Target, a DUF86 domain-containing protein from Sulfobacillus: MMARPRAYLEQILQSLDRIASYAADGSRAFFESPLLQDGIVHNLELIGASVKELPADLLAGYPDIPWSSIARMRDRLAHHYLGLDLELVWEVVGHDLPPLKDAVVAMLRTMGQVPE
Starting design, an 88-residue minibinder: SVAAELISKLSNIKFDLRQDLTQIVAKKKYKLRELAEAGGGSVPPEDLRKLMEELMREAAEAIKKAVEAAVEAFKEAEEKAEEEARRQ

Predicted structure:
């Protein structure tokens, strides 16, 4: 039972690490590379999907993270003007993902300290 | 808790407003670049005025939406807090 939330948290952490890697060369590289763009967007969508699977009482412990907005990110990224969606993506990467990673790491540490 | 629920709603409202404003500004920057290219590097004053008016209108609507959501979240929190106090 505890394995399901842990698995989703680990998937989120993996996606966050991939995004950090793809974003490492800065905004100019991101806006000029369809490959970096696609990699980051794909992993943001995976994060949103995984957040939807997390139990609400777990998320309630970290209310400063905008969990429902992150979970809806796939819907927000659909059907926008080319290039305008990328500004939204880059904004999220820079402002929202670092606090999200801190929360996910903290959740995993708490779960790892509970004996089976 | 009532406080944790309210904080969570405010966190989502802040995210949504920030994203709406980001999109609004990005659209105006894009349109400004198109106008400048069409005018050989300059933009007529009338076109600048129209862009400003559009920006003001769209930003005001986004802010109004966020304020209305925040007011509703606080009303819900107040009602829950009053209900909890009655149970004591």
């Amino acid at each position: 039972m505890m394995a399901r939330p842990r698995a989703y948290l680990e998937q989120i952490l993996q996606s966050l690490d991939r995004i950090a890697s793809y974003a490492a060369d800065g905004s100019r590289a991101f806006f000029e590379s369809p490959l970096l763009q696609d990699g980051i967007v794909h992993n943001l969508e995976l994060i949103g999907a995984s957040v939807k699977e997390l139990p609400a009482d777990l998320l309630a412990g970290y209310p400063d993270i905008p969990w429902s907005s992150i979970a809806r990110m796939r819907d927000r990224l659909a059907h926008h003007y080319l290039g305008l969606d990328l500004e939204l993506v880059w904004e999220v990467v820079g402002h929202d993902l670092p606090p999200l990673k801190d929360a996910v790491v903290a959740m995993l540490r708490t779960m790892g300290q509970v004996p089976e | 808790s009532v406080a944790a629920e309210l904080i969570s709603k405010l966190s989502n409202i802040k995210f949504d407003l920030r994203q709406d404003l980001t999109q609004i500004v990005a659209k105006k920057k894009y349109k400004l670049r198109e106008l400048a290219e069409a005018g050989g590097g300059s933009v007529p004053p009338e076109d600048l005025r129209k862009l400003m008016e559009e920006l003001m209108r769209e930003a005001a609507e986004a802010i109004k939406k966020a304020v209305e959501a925040a007011v509703e979240a606080f009303k819900e929190a107040e009602e829950k807090a009053e209900e909890e106090a009655r149970r004591q």

Every structure and every outcome below came out of computation; nothing here was measured at the bench, and whether any of these proteins binds is unknown.

The site on the target combined a loop, P63 to P66, with the helix after it (W67 to R76) and a second helix (E87 to D96). H80 and D85 sat in loops nearby. It offered greasy surface at P63, P66, L88 and V92, acid at D64, E87, E91 and D96, and base at R72 and R76. The starting design met it with helix 1. Early binder residues (I7 to N12) lay against the target's loop and S68/S69, middle ones (F15 to D20) reached R72, R76, E91 and D96, and later ones (T22 to K27) lay near H80, L84, E87 and L88.

## Design 1: N12T, Q19D, K27N

Three swaps went into helix 1 of the starting design. N12 packed on the target's P66, and its side chain hydrogen-bonded to S68, S69 and the backbone of W67, S68 and S69. Q19 packed on R76 and L88 and hydrogen-bonded to E91; K27 packed on L84. The triple swap underperformed the starting design in silico, which stayed the best so far. The model gave no reliable placement, so no new contacts could be read. One likely factor is Q19D, which put a negative charge where the old residue had met the acidic E91.

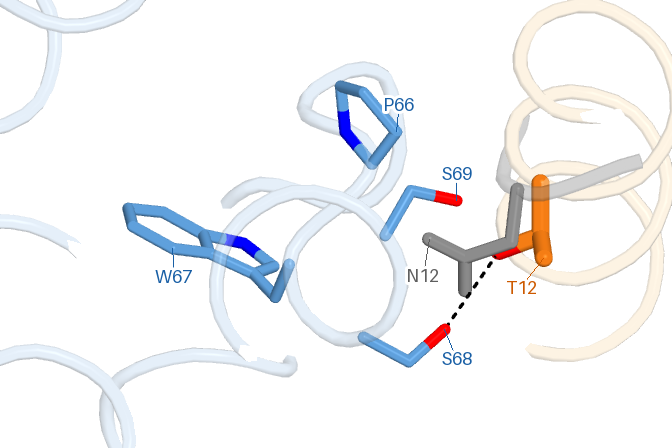
Close-up of N12T, with the old side chain in gray, the new one in orange and the target's P66, W67, S68 and S69 in blue. Here and below, any dashes link polar atoms that lie close in one sampled model; the text follows the consensus of the predictions, so the two can differ.

## Design 2: I7R, N12D

Again from the starting design, I7R changed a residue that packed on the target's P63 and D64, and N12D changed the asparagine bonded around S68 and S69. Predicted affinity was about level, and the starting design was kept. R7 still packed on P63 and gained a salt bridge with D64, as opposite charges allow. D12 held the S68 and S69 backbone but lost its bond to the W67 backbone, and the binder's Q19 lost its bond to E91. These gains and losses may have offset each other.

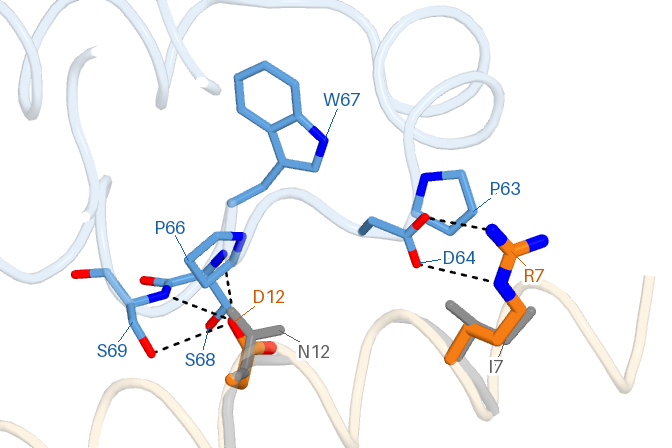
Close-up of I7R and N12D beside the target's P63, D64, P66, W67, S68 and S69.

## Design 3: N12D, T22V

N12D returned, now with T22V, still on the starting design. T22 packed on the target's L88 and E91. The pair was predicted to be harmless, no better and no worse, and was not carried forward. V22 packed on E87 as well as L88 and E91, which suits a less polar side chain. D12 kept its bonds to S69 and to the backbone of S68 and S69 but not to that of W67, and Q19 again lost E91.

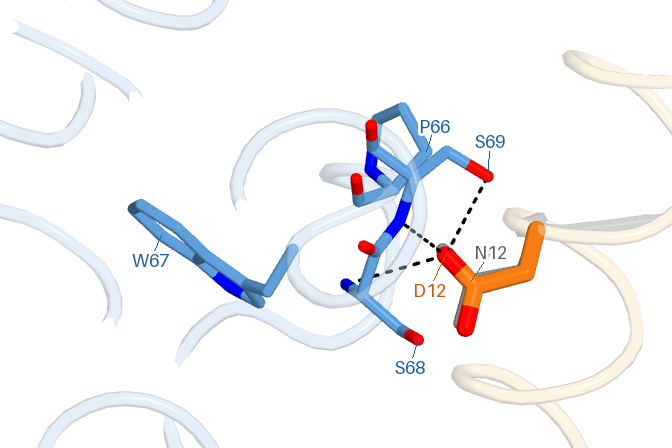
Close-up of N12D beside the target's P66, W67, S68 and S69.

## Design 4: T22V, E53D

Here T22V was paired with E53D, a swap in helix 2 at a residue with no steady contact to the target. N12 stayed as it was. This design outperformed the starting design in silico and became the best design so far. V22 again packed on E87, L88 and E91, while D53 touched nothing steadily. The broader greasy packing probably helped, though the share owed to E53D can't be separated. R18 no longer packed on E91, and Q19 lost its bond there.

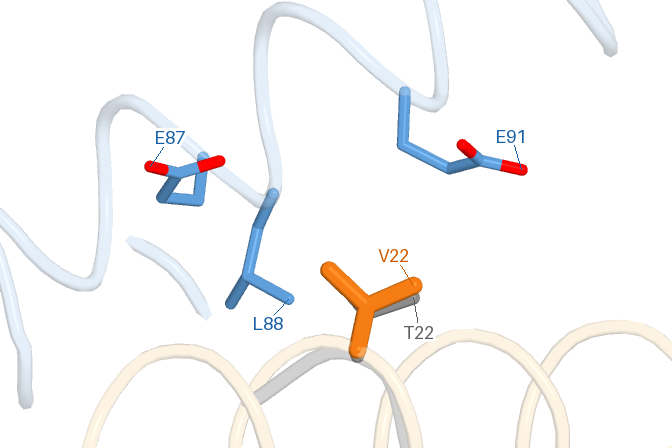
Close-up of T22V beside the target's E87, L88 and E91.

## Design 5: S11I, F15W

Both swaps were made on the new best. S11 hydrogen-bonded to the target's P63 backbone and packed on D64; F15 packed on P66, S69, V92 and D96. Together they were predicted to destabilize the complex badly, and the best design stood. No dependable pose emerged. Isoleucine cannot hydrogen-bond through its side chain, so the link to P63 was probably lost; the bulkier tryptophan may have added to the trouble.

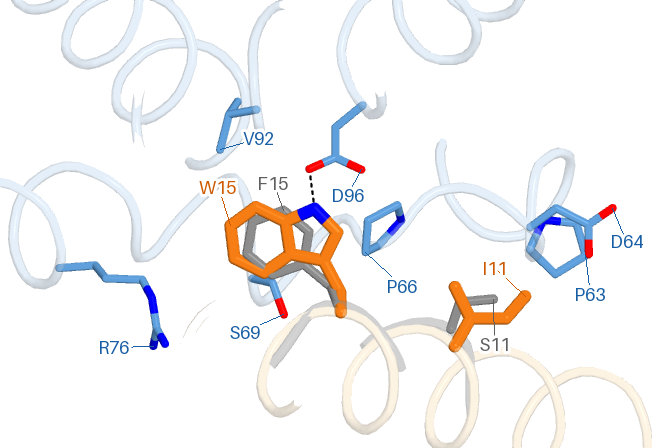
Close-up of S11I and F15W beside the target's P63, D64, P66, S69, R76, V92 and D96.

## Design 6: S11V, N12S, V22K

Three contact residues of the best design changed at once: S11, bonded to the target's P63 backbone; N12, bonded to S69 and the backbone of S68 and S69; and V22, packed on E87, L88 and E91. Expected affinity was sharply reduced, and the swaps were dropped. The binder had no settled position in the model. Valine at 11 could not replace serine's side-chain hydrogen bond, a plausible part of the loss, but the three effects can't be told apart.

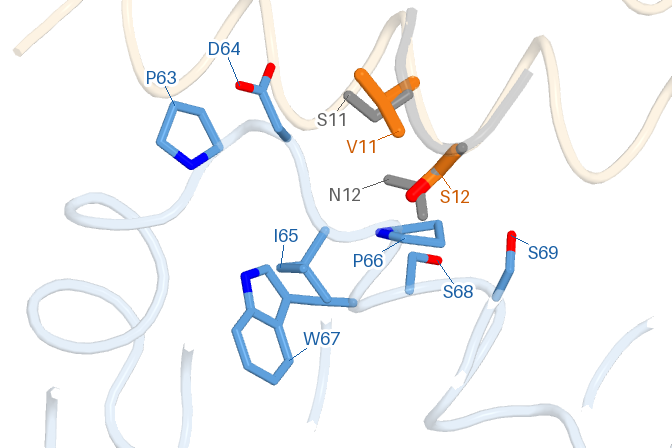
Close-up of S11V and N12S beside the target's P63, D64, I65, P66, W67, S68 and S69.

## Design 7: Q19P, E78I

Q19 of the best design packed on the target's R76 and L88, while E78, in helix 2, had no steady contact. Swapping them for proline and isoleucine was predicted to be very harmful, so the best design was unchanged. The pose could not be trusted. Proline disrupts helices, and Q19 sat within the helix that carried the interface, which is the likeliest reason.

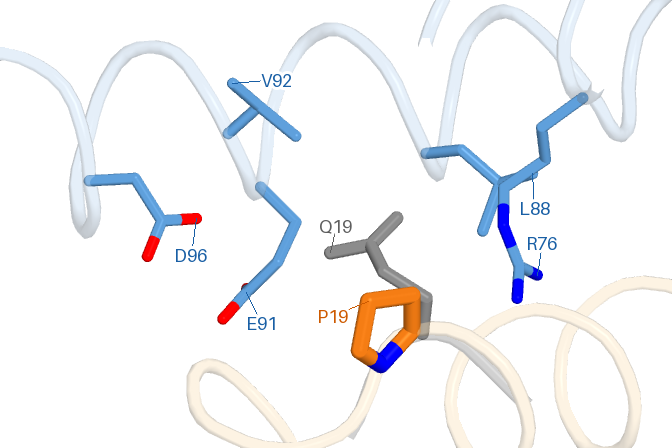
Close-up of Q19P, laid onto the earlier design's pose, beside the target's R76, L88, E91, V92 and D96.

## Design 8: F15M, D20E, V22I

These swaps were conservative ones on the best design. F15 packed on the target's P66, S69, V92 and D96, D20 formed a salt bridge with R76, and V22 packed on E87, L88 and E91. Predicted affinity decreased, and none was kept. No firm pose was found. Charge was preserved at 20 and greasy character at 15 and 22, so the contacts don't explain the drop.

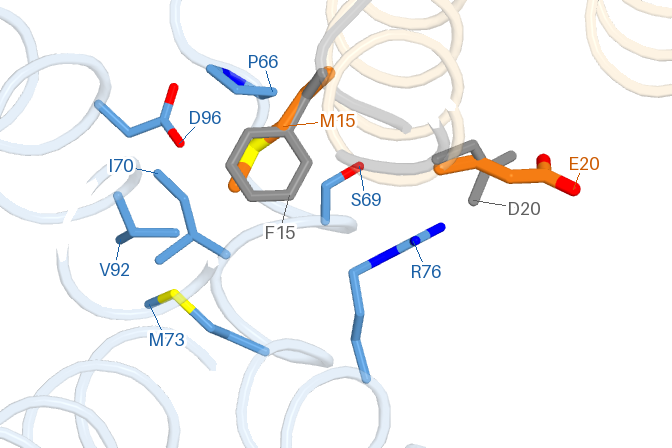
Close-up of F15M and D20E beside the target's P66, S69, I70, M73, R76, V92 and D96.

## Design 9: I7M, A26S, Y30F

In the best design, I7 packed on the target's P63 and D64, A26 packed on E87, and Y30 packed on G83 and hydrogen-bonded to its backbone. The three swaps together were expected to reduce affinity, and the best design held. M7 kept P63 but let go of D64. S26 packed on L84 and hydrogen-bonded to E87. F30, without tyrosine's hydroxyl, lost the G83 bond and packed on L82, which may account for some of the decline.

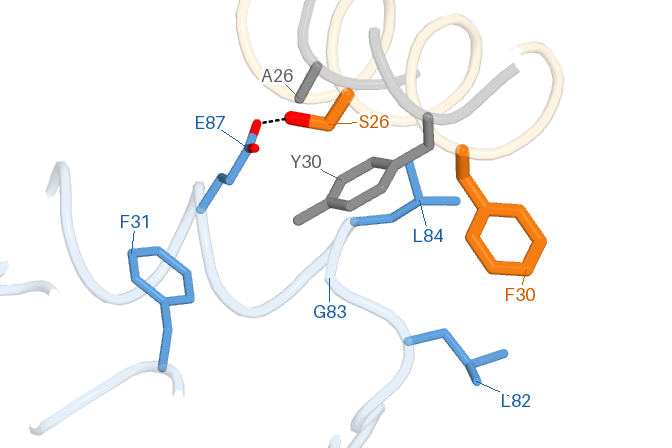
Close-up of A26S and Y30F beside the target's F31, L82, G83, L84 and E87.

## Design 10: N12F, V22N

N12, with its hydrogen bonds around the target's S68 and S69, became phenylalanine, and V22, packed on E87, L88 and E91, became asparagine. Against the best design this pair fell far behind in silico and was discarded. No confident interface was modelled. The swaps put a greasy ring where polar bonds had been and a polar group where greasy packing had been, a probable mismatch at both places.

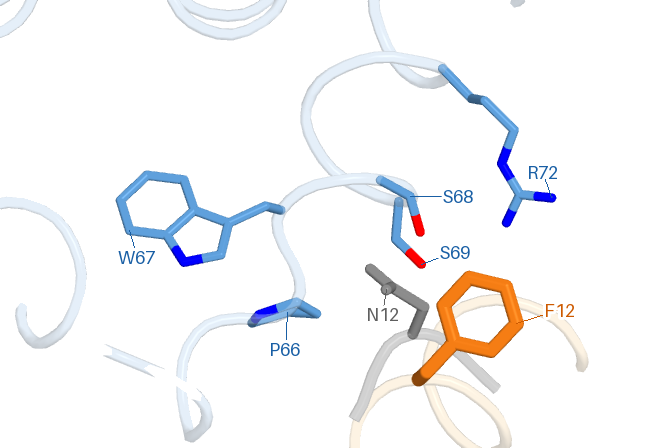
Close-up of N12F beside the target's P66, W67, S68, S69 and R72.

## Design 11: F15Q, D16A, A26S

F15 of the best design packed on the target's P66, S69, V92 and D96; D16 hydrogen-bonded to S69 and formed a salt bridge with R72; A26 packed on E87. Changing all three was predicted to destabilize the complex severely, and the best design remained. The model settled on no pose. Alanine has no charge to offer R72, a likely contributor alongside the loss of a greasy residue at 15.

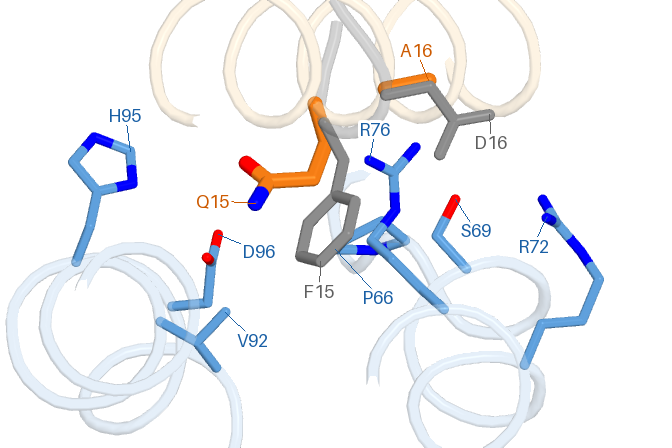
Close-up of F15Q and D16A, laid onto the earlier design's pose, beside the target's P66, S69, R72, R76, V92, H95 and D96.

## Design 12: F15Q, D20Y

F15Q was tried again on the best design, this time with D20Y, which replaced the aspartate in a salt bridge with the target's R76. The result was another large predicted loss, and neither swap was retained. Contacts could not be assigned. Tyrosine lacks the negative charge that had paired with R76, and glutamine is more polar than phenylalanine; either could have hurt.

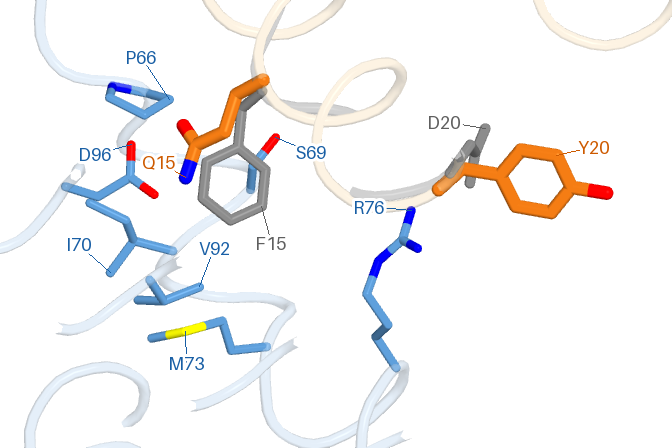
Close-up of F15Q and D20Y, laid onto the earlier design's pose, beside the target's P66, S69, I70, M73, R76, V92 and D96.

## Design 13: S8Q, Q23E

S8 packed on the target's P63, and Q23 hydrogen-bonded to H80. With both swapped, the design was expected to bind about as well as the best so far, which was kept. Q8 reached W67 as well as P63. E23 kept H80 and gained a salt bridge with R76, as its negative charge permits. Why these additions brought no predicted gain is not clear from the contacts.

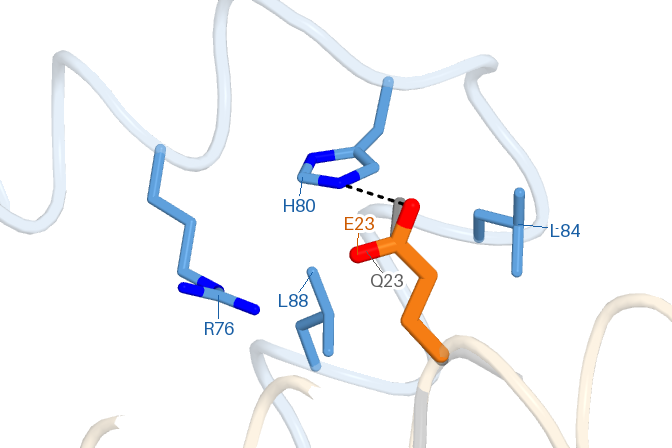
Close-up of Q23E beside the target's R76, H80, L84 and L88.

## Design 14: I7R, Q19L

I7R came back on the best design, now with Q19L. I7 packed on the target's P63 and D64, and Q19 on R76 and L88. The pair was predicted to stabilize the complex by a large margin and became the best design so far. R7 formed its salt bridge with D64, and L19 packed on R76, L88, E91 and V92. A greasy side chain probably suited L88 and V92 better, though the two swaps were not tested apart here.

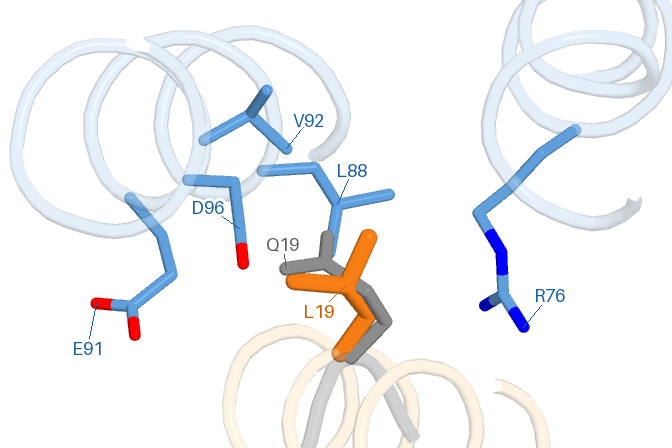
Close-up of Q19L beside the target's R76, L88, E91, V92 and D96.

## Design 15: R7L, S11Y, A26F

On the new best, R7 held its salt bridge with the target's D64, S11 hydrogen-bonded to the backbone of P63 and D64, and A26 packed on E87. The three swaps were predicted to be strongly harmful, and the best design was kept. L7 had no steady contact, Y11 packed on D64 without the backbone bonds, and F26 still packed on E87. Leucine's lack of charge likely cost the D64 pairing.

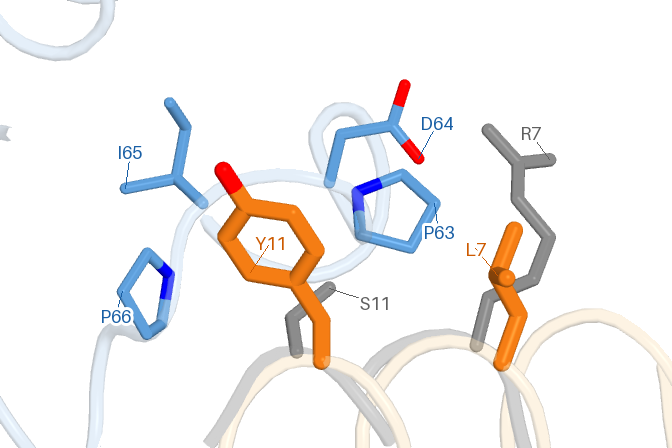
Close-up of R7L and S11Y beside the target's P63, D64, I65 and P66.

## Design 16: A4G, S8G, F15M

A4 only grazed the target's P63, S8 packed on it, and F15 packed on P66, S69, M73 and D96. With all three swapped, predicted affinity increased, and this became the best design so far. G4 and G8 made only slight contact with P63. M15 packed on P66, S69, I70 and D96, and N12 regained its bond to the W67 backbone. Methionine is greasy yet flexible, which may have suited this surface, but the glycines can't be ruled out as contributors.

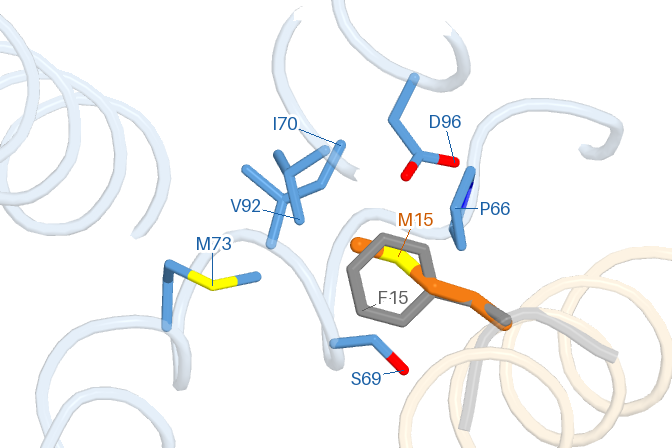
Close-up of F15M beside the target's P66, S69, I70, M73, V92 and D96.

## Design 17: M15L, R18F

M15 of the best design packed on the target's P66, S69, I70 and D96. R18 formed salt bridges with E91 and D96 and hydrogen-bonded to H95. Swapping both sent predicted affinity down steeply, and the best design stayed put. No reliable pose remained. Phenylalanine has no positive charge for E91 and D96, probably a serious loss; what M15L did by itself is unknown.

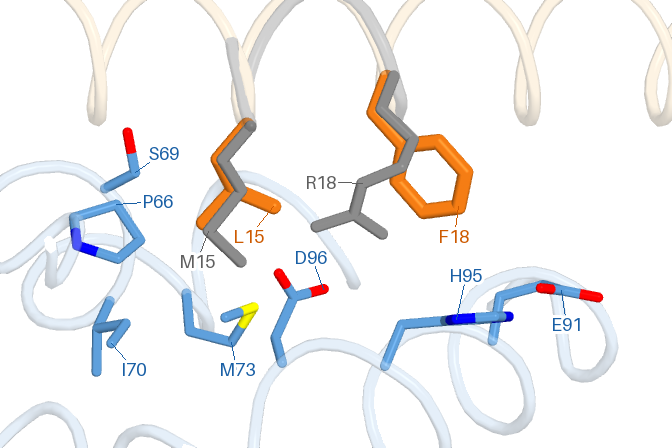
Close-up of M15L and R18F beside the target's P66, S69, I70, M73, E91, H95 and D96.

## The best design overall

Design 16 finished as the best, with a confident modelled interface and a large predicted gain over the starting design. It carried A4G, I7R, S8G, F15M, Q19L, T22V and E53D.

Final sequence: SVAGELRGKLSNIKMDLRLDLVQIVAKKKYKLRELAEAGGGSVPPEDLRKLMDELMREAAEAIKKAVEAAVEAFKEAEEKAEEEARRQ

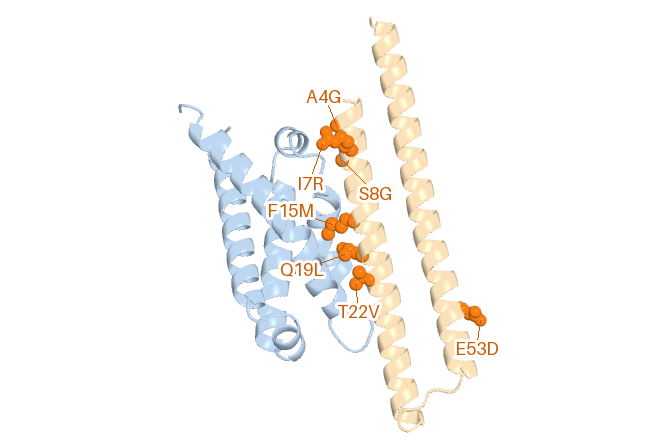
The whole final complex, with the target in pale blue, the binder in pale orange and the side chains that differ from the start as orange spheres.

## What this target wants from a binder

The predictions favored one helix whose side chains changed character along its length. Near the target's loop, position 7 favored a positive charge facing D64; arginine was at worst neutral, while methionine and leucine came in losing combinations. Position 11 favored a small polar serine bonded to the P63 backbone, since every design with isoleucine, valine or tyrosine there lost badly. Position 12 favored asparagine, with aspartate tolerated, for the bonds around S68 and S69.

In the middle, position 15 favored a greasy side chain. Methionine won in one setting and lost in another, and both glutamine designs fell far. Acids at 16 and 20 suited R72 and R76, and arginine at 18 suited E91 and D96; the designs that removed those charges did much worse, always alongside other swaps. Leucine at 19 and valine at 22 fitted the greasy ground around L88, though each gained only with a partner swap.

What the predictions advise against is proline within this helix, polar or charged groups at 19 and 22, and the loss of charges that already face an opposite one on the target. Because most swaps were made together, these are leanings to test one at a time.